Student: What are the starting sequences?

Tutor: The target is an anti-sigma factor antagonist from Nitrospirales: MLAVREHSQHNTKILDLSGCFDANSKLGLEVAILGAKEMGCQHIILNFSDISWIDSLGLGQLFLWYHKMRPHHVHLSIVSPQPTVKDLLESTHLSEIVPIYQSENEALEAHLQSPSS

The binder is an antibody Fv: VH: EVQLQESGPSLVKPSQTLSLTCSVTGDSITSDDFSWIRKFPGNKLEYMGYINFIGRAHYHPSLKSRISITRDTSKNQYYLQLNSVTTEDTATYYCASGDSAVWGAGTTVTVSS VL: DIVLTQSPATLSVTPGDSVSLSCRASQSVKKLLHWYQQKSHESPRLLIKYADELDSGIPSRFSGSGSGTDFTLSINSVETEDFGMYFCQQIRYTPFTFGGGTKLEIK

A model of the two together, with the target as the first chain:
Amino acid sequence: MLAVREHSQHNTKILDLSGCFDANSKLGLEVAILGAKEMGCQHIILNFSDISWIDSLGLGQLFLWYHKMRPHHVHLSIVSPQPTVKDLLESTHLSEIVPIYQSENEALEAHLQSPSS
Amino acid sequence: EVQLQESGPSLVKPSQTLSLTCSVTGDSITSDDFSWIRKFPGNKLEYMGYINFIGRAHYHPSLKSRISITRDTSKNQYYLQLNSVTTEDTATYYCASGDSAVWGAGTTVTVSS
Amino acid sequence: DIVLTQSPATLSVTPGDSVSLSCRASQSVKKLLHWYQQKSHESPRLLIKYADELDSGIPSRFSGSGSGTDFTLSINSVETEDFGMYFCQQIRYTPFTFGGGTKLEIK
Repeated sequence: MLAVREHSQHNTKILDLSGCFDANSKLGLEVAILGAKEMGCQHIILNFSDISWIDSLGLGQLFLWYHKMRPHHVHLSIVSPQPTVKDLLESTHLSEIVPIYQSENEALEAHLQSPSS
Repeated sequence: EVQLQESGPSLVKPSQTLSLTCSVTGDSITSDDFSWIRKFPGNKLEYMGYINFIGRAHYHPSLKSRISITRDTSKNQYYLQLNSVTTEDTATYYCASGDSAVWGAGTTVTVSS
Repeated sequence: DIVLTQSPATLSVTPGDSVSLSCRASQSVKKLLHWYQQKSHESPRLLIKYADELDSGIPSRFSGSGSGTDFTLSINSVETEDFGMYFCQQIRYTPFTFGGGTKLEIK
């Protein structure tokens, strides 16, 4: 099961995820992402350091949330994926639409340097 | 609902290649990851590796030089090859779903002259 | 590789006893640890997910606890069908290693 813990820094919500990112992850992730949007966050960081495994349904949810958040100018990024998970995210081209960083600080710095939309 | 069944030889000679098949029913092998796990005499379990839903395999480092995990999506099967076997490869071999919630019945392979 | 050390190696009990089985990890796996039961001539069966979540259909006499490096599987009032092997598995980092097992046997 995907565990989601939240913390915030300025207009960025950081979601600490853990476990398997699969069909059972859908509702917990949805609540957290929509909650961040409703609070007016412009950036959501998905911390993948404790995600050990992703299936096709889990991956589909990441593509779905990218597309759902784009019209609201809410940016998603992924930090600290394990090597096997990072390889999957790159091979499926998710990394081309959701940036991957090594750390939360790198993601925060990249977002702060982005122009206002 | 998802069911896994191993098949292959029960006896393999040292230095040969062990080849096993896992037949998957009730789900597509393109929707999940699938693994090979073995249990040695003495009840020690070893996670050998897995093939992910896009068909890329990941292996235990100690086996990486002689293991191959592949699949055939048209048959909904995935495969284990273990090269250059020794008597220390004698074990019961299991296929399992990616979350290890579903296991096959297991197939015992003896490596002996 | 993360090493999981299970203790005791063998636990001899009478039906009705309550028992605890230990699993210790060589580094933190947080709550990313599963427990399995394997009876003679059967495949392993998932009992506990994520250290403390009972899998569907598992009797409530089974419970799990722990986080980080120290984990416990507890069986309240052991029944005759509970005898067999018990394994822990960490799922934080590949390879997803198993413990050496604890044999639960009748006294």

H: and L: mark the heavy and light chains, and target residues have no prefix. Numbering is sequential along each chain. All structures and binding changes here are computed, and none is confirmed by measurement.

Student: Where does the antibody sit?

Tutor: It covers the target loop containing Asp50, Ser52, Trp53 and Asp55. The heavy chain also reaches helical residues, including Leu59, Asp87 and Leu88, while the light chain extends to Met1 and Gly19.

Student: True or false: H:Asp33Asn is predicted to bind less tightly than the starting design.

Tutor: True, far less tightly. In CDR-H1, H:Asp33 lies against target Trp53 and hydrogen-bonds to it. Asparagine is similar in size but neutral, and trades an acceptor for a donor, which may upset that bond. The variant has no reliable pose to confirm this, and the starting design stays.

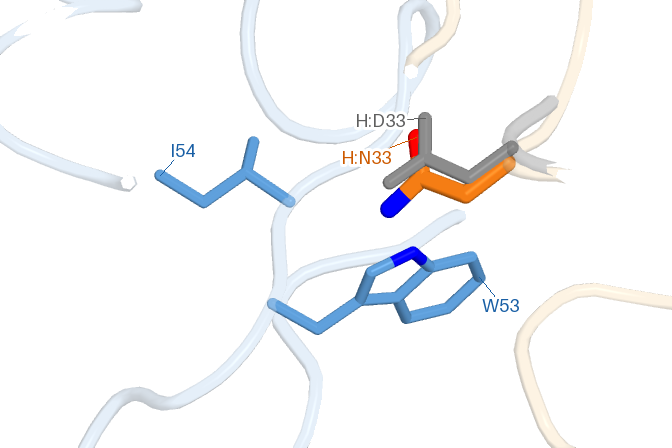
H:Asp33Asn overlaid on the earlier pose near Trp53 and Ile54, with the old side chain gray, the new one orange and target residues blue. Only one of the repeated predictions is pictured each time, with dashes for its possible hydrogen bonds; the text counts only contacts that most of the models share.

Student: Does H:Asp99Ser exceed, retain or fall short of the starting design's predicted binding?

Tutor: It exceeds it and becomes the best design so far. In CDR-H3, H:Asp99 rests on Trp53, whereas serine only grazes it. H:Asp32 and H:Asp33 also lose their hold on that ring, so the contacts don't explain the gain. Shedding negative charge near target Asp22 and Asp55 may help.

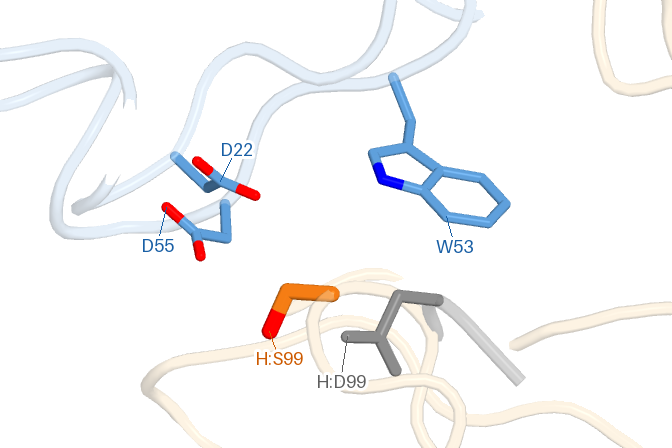
H:Asp99Ser with target Asp22, Trp53 and Asp55.

Student: Does H:Phe53Leu strengthen the modelled hold on the target?

Tutor: No, it weakens it greatly. This CDR-H2 ring nestles against target Ile54, Asp55, Ser56, Leu59 and Leu88. Leucine is hydrophobic too, but smaller and not flat, so it probably cannot span that patch. Its placement is uncertain, and phenylalanine stays.

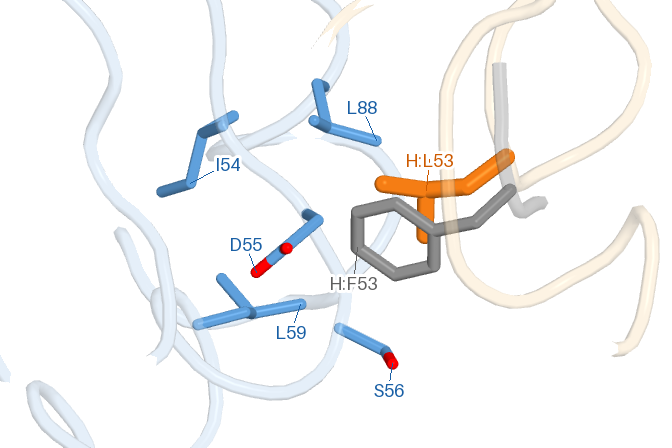
H:Phe53Leu with target Ile54, Asp55, Ser56, Leu59 and Leu88.

Student: True or false: H:Gly98Asn + L:Arg92Glu is expected to bind less tightly than the best design so far.

Tutor: True, by a wide margin, and no dependable pose emerges. H:Gly98 in CDR-H3 just brushes Trp53. L:Arg92 in CDR-L3 forms a salt bridge with Asp50, and its backbone bonds to Gln82. Glutamate would turn the attraction to Asp50 into repulsion, a plausible cause, though this step cannot separate the substitutions. Both are dropped.

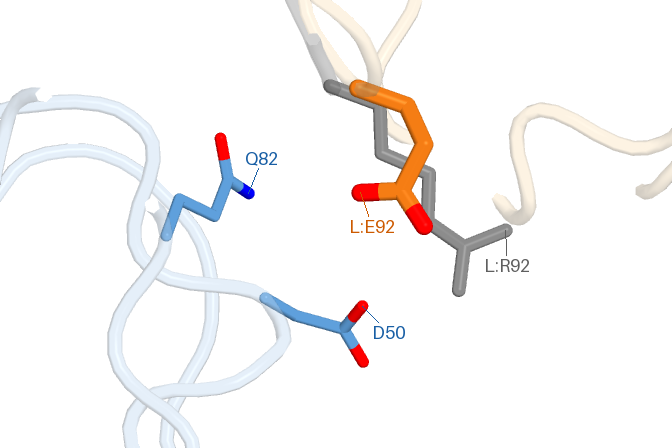
L:Arg92Glu overlaid on the earlier pose near target Asp50 and Gln82.

Student: How does L:Leu32His compare with the best design so far?

Tutor: Its predicted binding falls far short, so leucine stays. L:Leu32 in CDR-L1 leans on Ser18 in a target strand. A rigid, polar ring may fit there poorly, but the variant's position is too uncertain to tell.

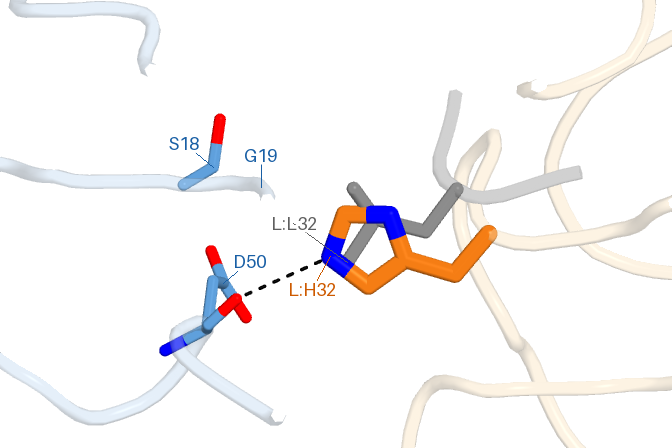
L:Leu32His with target Ser18, Gly19 and Asp50.

Student: Is L:Tyr50Trp predicted to tighten binding?

Tutor: No, it loosens it sharply and is discarded. L:Tyr50 in CDR-L2 covers Met1 and Gly19 and hydrogen-bonds to the backbone of Met1 and Cys20. Tryptophan is bulkier and lacks the hydroxyl, so it probably cannot reproduce those bonds. The model finds no convincing placement.

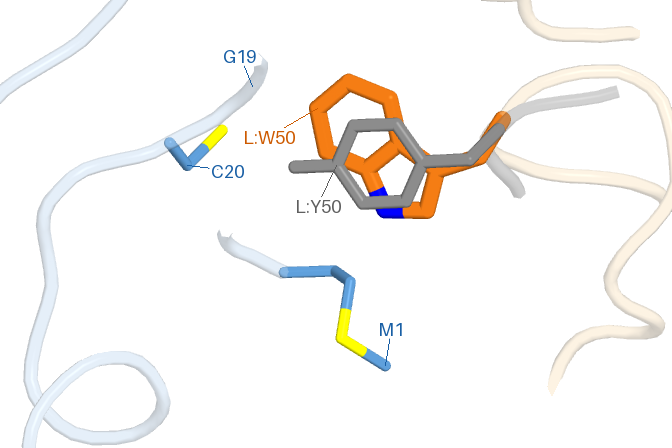
L:Tyr50Trp with target Met1, Gly19 and Cys20.

Student: True or false: H:Phe53Tyr has weaker predicted binding than the best design so far.

Tutor: True, much weaker, so it is set aside. Tyrosine adds only a hydroxyl, but that group may be crowded or lack a bonding partner beside Leu59 and Leu88. Without a trustworthy pose, that remains an inference.

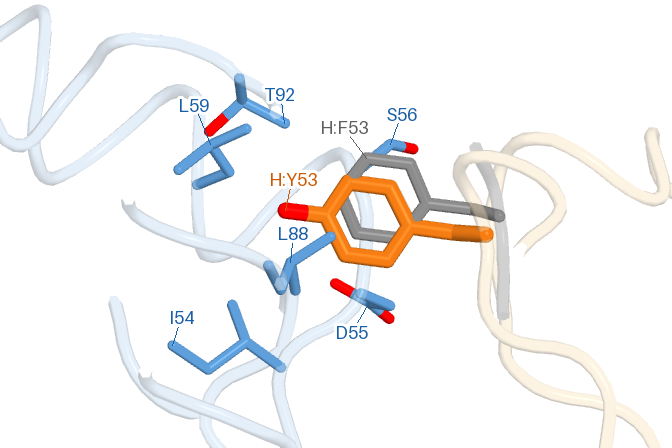
H:Phe53Tyr overlaid on the earlier pose near target Ile54, Leu59, Leu88 and Thr92.

Student: Does H:Gly98Thr + L:Tyr50Pro exceed, match or trail the best design so far?

Tutor: It trails badly in predicted binding, and neither substitution is kept. Threonine adds a branched side chain near Trp53. Proline removes the ring and hydroxyl that engage Met1, Gly19 and Cys20, and constrains the backbone. Either could be responsible, and the pose is unresolved.

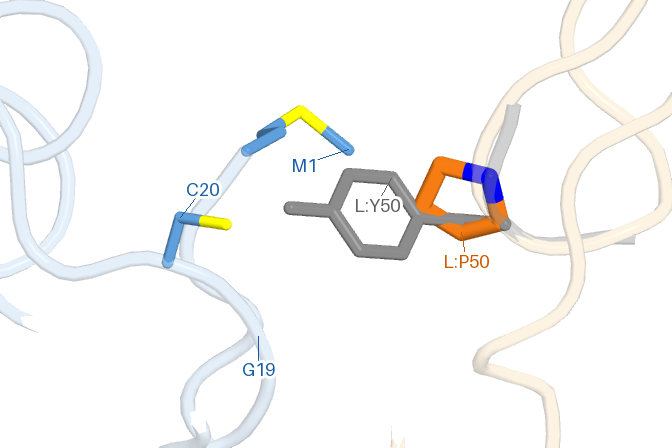
L:Tyr50Pro overlaid on the earlier pose near target Met1, Gly19 and Cys20.

Student: Does H:Phe53Ile + L:Phe96Val strengthen the computed binding?

Tutor: No, it becomes far weaker, with no reliable pose. H:Phe53 covers the patch around Leu59, and L:Phe96 in CDR-L3 presses on Ser52 and Trp53. Smaller, branched side chains could leave gaps at both places, though their separate effects are unknown. Both rings stay.

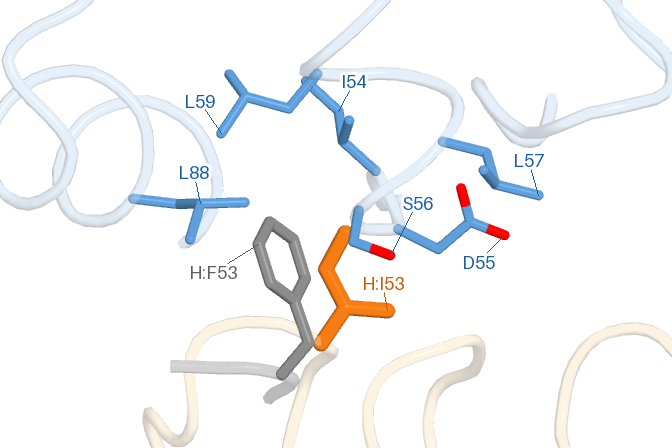
H:Phe53Ile overlaid on the earlier pose near target Ile54, Ser56, Leu59 and Leu88.

Student: True or false: H:Gly98Met is predicted to bind less tightly than the best design so far.

Tutor: False; it binds more tightly in the model and is carried forward with H:Asp99Ser. Glycine hardly reaches Trp53, while methionine lies against it, so the flexible, nonpolar side chain probably fills unused space. H:Ser99 also gains a hydrogen bond to Asp55, and the L:Arg92 backbone gains one to Ser52. Evidently glycine is not essential here.

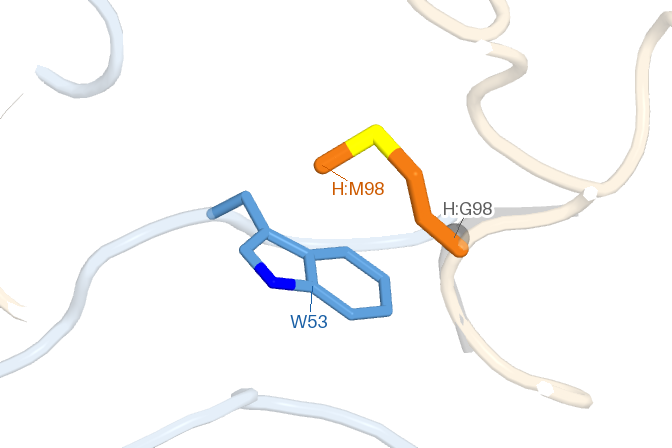
H:Gly98Met with target Trp53.

Student: Where does L:Thr94Phe stand against the best design so far?

Tutor: Far below it in expected binding, so threonine stays. L:Thr94 in CDR-L3 only skims target Thr84, and that faint contact doesn't explain the loss. A large ring may crowd the interface or disturb its own loop, but the pose is uncertain.

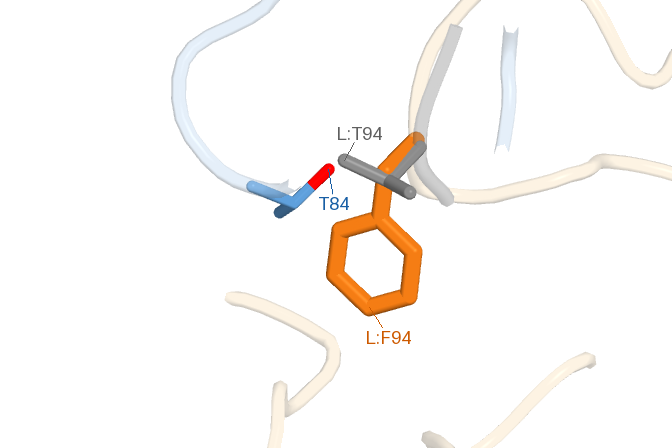
L:Thr94Phe overlaid on the earlier pose near target Thr84.

Student: Does H:His58Ser improve the predicted grip?

Tutor: No, it weakens it considerably and is dropped. H:His58 in CDR-H2 sits against Thr84 on a target helix. Serine is probably too short to keep that contact, though it yields no dependable pose.

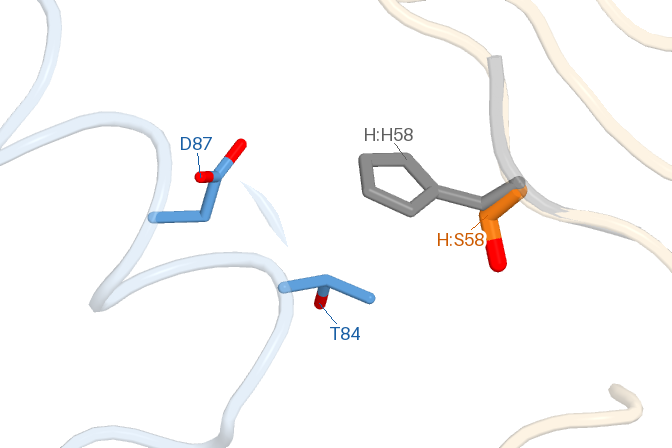
H:His58Ser overlaid on the earlier pose near target Thr84 and Asp87.

Student: True or false: H:Asn52Lys + L:Leu32Met is expected to bind less tightly than the best design so far.

Tutor: True, far less tightly, so neither is kept. H:Asn52 in CDR-H2 lightly touches Leu88, a nonpolar neighbor that may not suit lysine's charge. L:Leu32 now contacts both Ser18 and Asp50, and unbranched methionine may fit them less well. The variant cannot be placed reliably, and neither substitution is isolated.

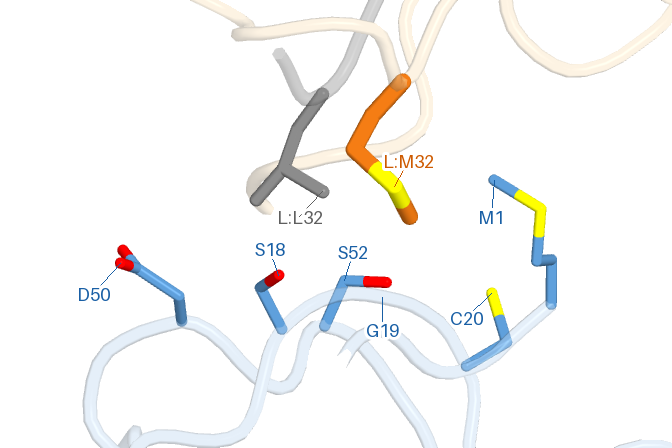
L:Leu32Met with target Ser18, Gly19, Asp50 and Ser52.

Student: Does H:Phe53Val surpass, equal or fall short of the best design so far?

Tutor: It falls far short in the prediction, without a settled pose, and phenylalanine stays. Valine is probably too small to bridge Ile54, Leu59 and Leu88. Taken with leucine and tyrosine, this suggests that the patch needs a flat ring without a polar tip.

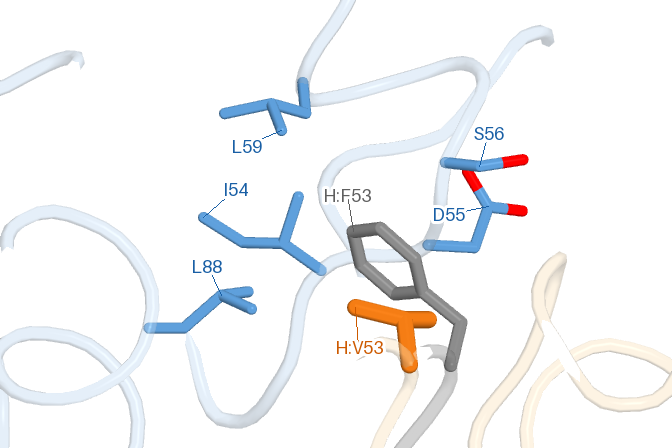
H:Phe53Val with target Ile54, Asp55, Ser56, Leu59 and Leu88.

Student: Does H:Ser31Arg + H:Asp33Asn strengthen the predicted binding?

Tutor: Yes, greatly, and both are kept. In CDR-H1, H:Ser31 bonds to Ser56 through its backbone. Arginine keeps that bond and adds a backbone-to-backbone one. H:Asp33 by now only grazes Trp53 and Ile54, whereas asparagine hydrogen-bonds to the Ile54 backbone. Elsewhere, H:Ser99 gains a bond to Trp53, and L:Lys31 meets Met1.

The loop also becomes less negative near Asp55, which may help, although arginine forms no salt bridge. H:Asp33Asn alone fares poorly in the starting design, where aspartate bonds to Trp53, so its effect appears to depend on its neighbors. Neither substitution can take sole credit.

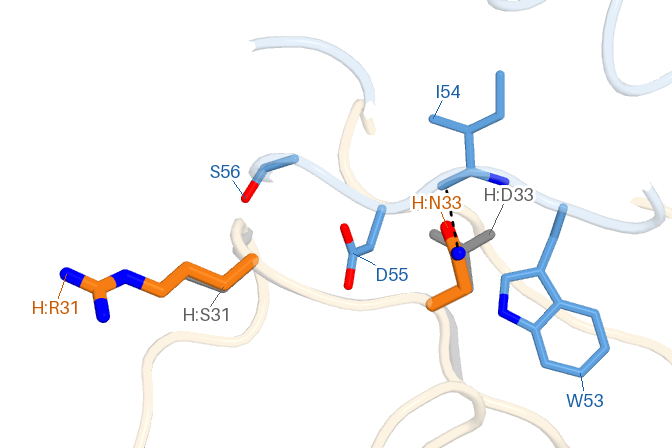
H:Ser31Arg + H:Asp33Asn with target Trp53, Ile54, Asp55 and Ser56.

Student: Which design is best overall?

Tutor: The one with H:Ser31Arg + H:Asp33Asn + H:Gly98Met + H:Asp99Ser. Its predicted binding is far stronger than at the start, and its interface is modelled with confidence: VH: EVQLQESGPSLVKPSQTLSLTCSVTGDSITRDNFSWIRKFPGNKLEYMGYINFIGRAHYHPSLKSRISITRDTSKNQYYLQLNSVTTEDTATYYCASMSSAVWGAGTTVTVSS VL: DIVLTQSPATLSVTPGDSVSLSCRASQSVKKLLHWYQQKSHESPRLLIKYADELDSGIPSRFSGSGSGTDFTLSINSVETEDFGMYFCQQIRYTPFTFGGGTKLEIK

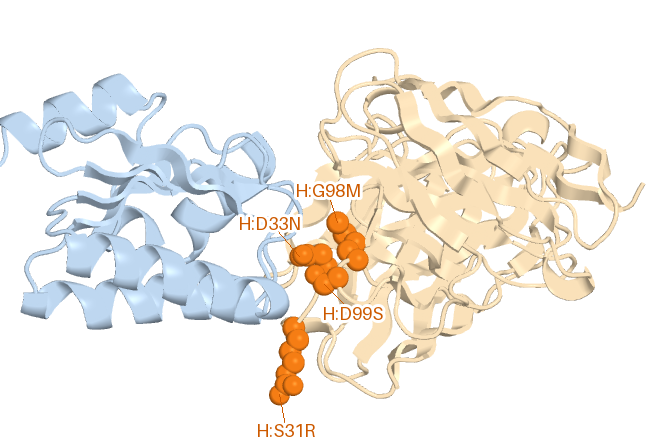
The final complex, with the target pale blue, the binder pale orange and side chains that differ from the start as orange spheres.

Student: What does this target want from a binder?

Tutor: The predictions favor nonpolar cover for its hydrophobic surfaces: H:Phe53 over Leu59 and Leu88, and H:Met98 and L:Phe96 against Trp53. They favor neutral hydrogen-bonding groups, H:Asn33 and H:Ser99, along Trp53 to Asp55, with H:Arg31 bonding to Ser56. The design also retains positive partners for the acids, with L:Lys30 and L:Arg92 at Asp50 and H:Arg56 at Asp87.

The predictions favor keeping L:Tyr50 by the Cys20 backbone, L:Leu32 at Ser18 and H:His58 at Thr84. They argue against shrinking H:Phe53 or giving it a hydroxyl, against a bulky ring at L:Thr94 and, more tentatively, against acidic side chains facing the target's aspartates.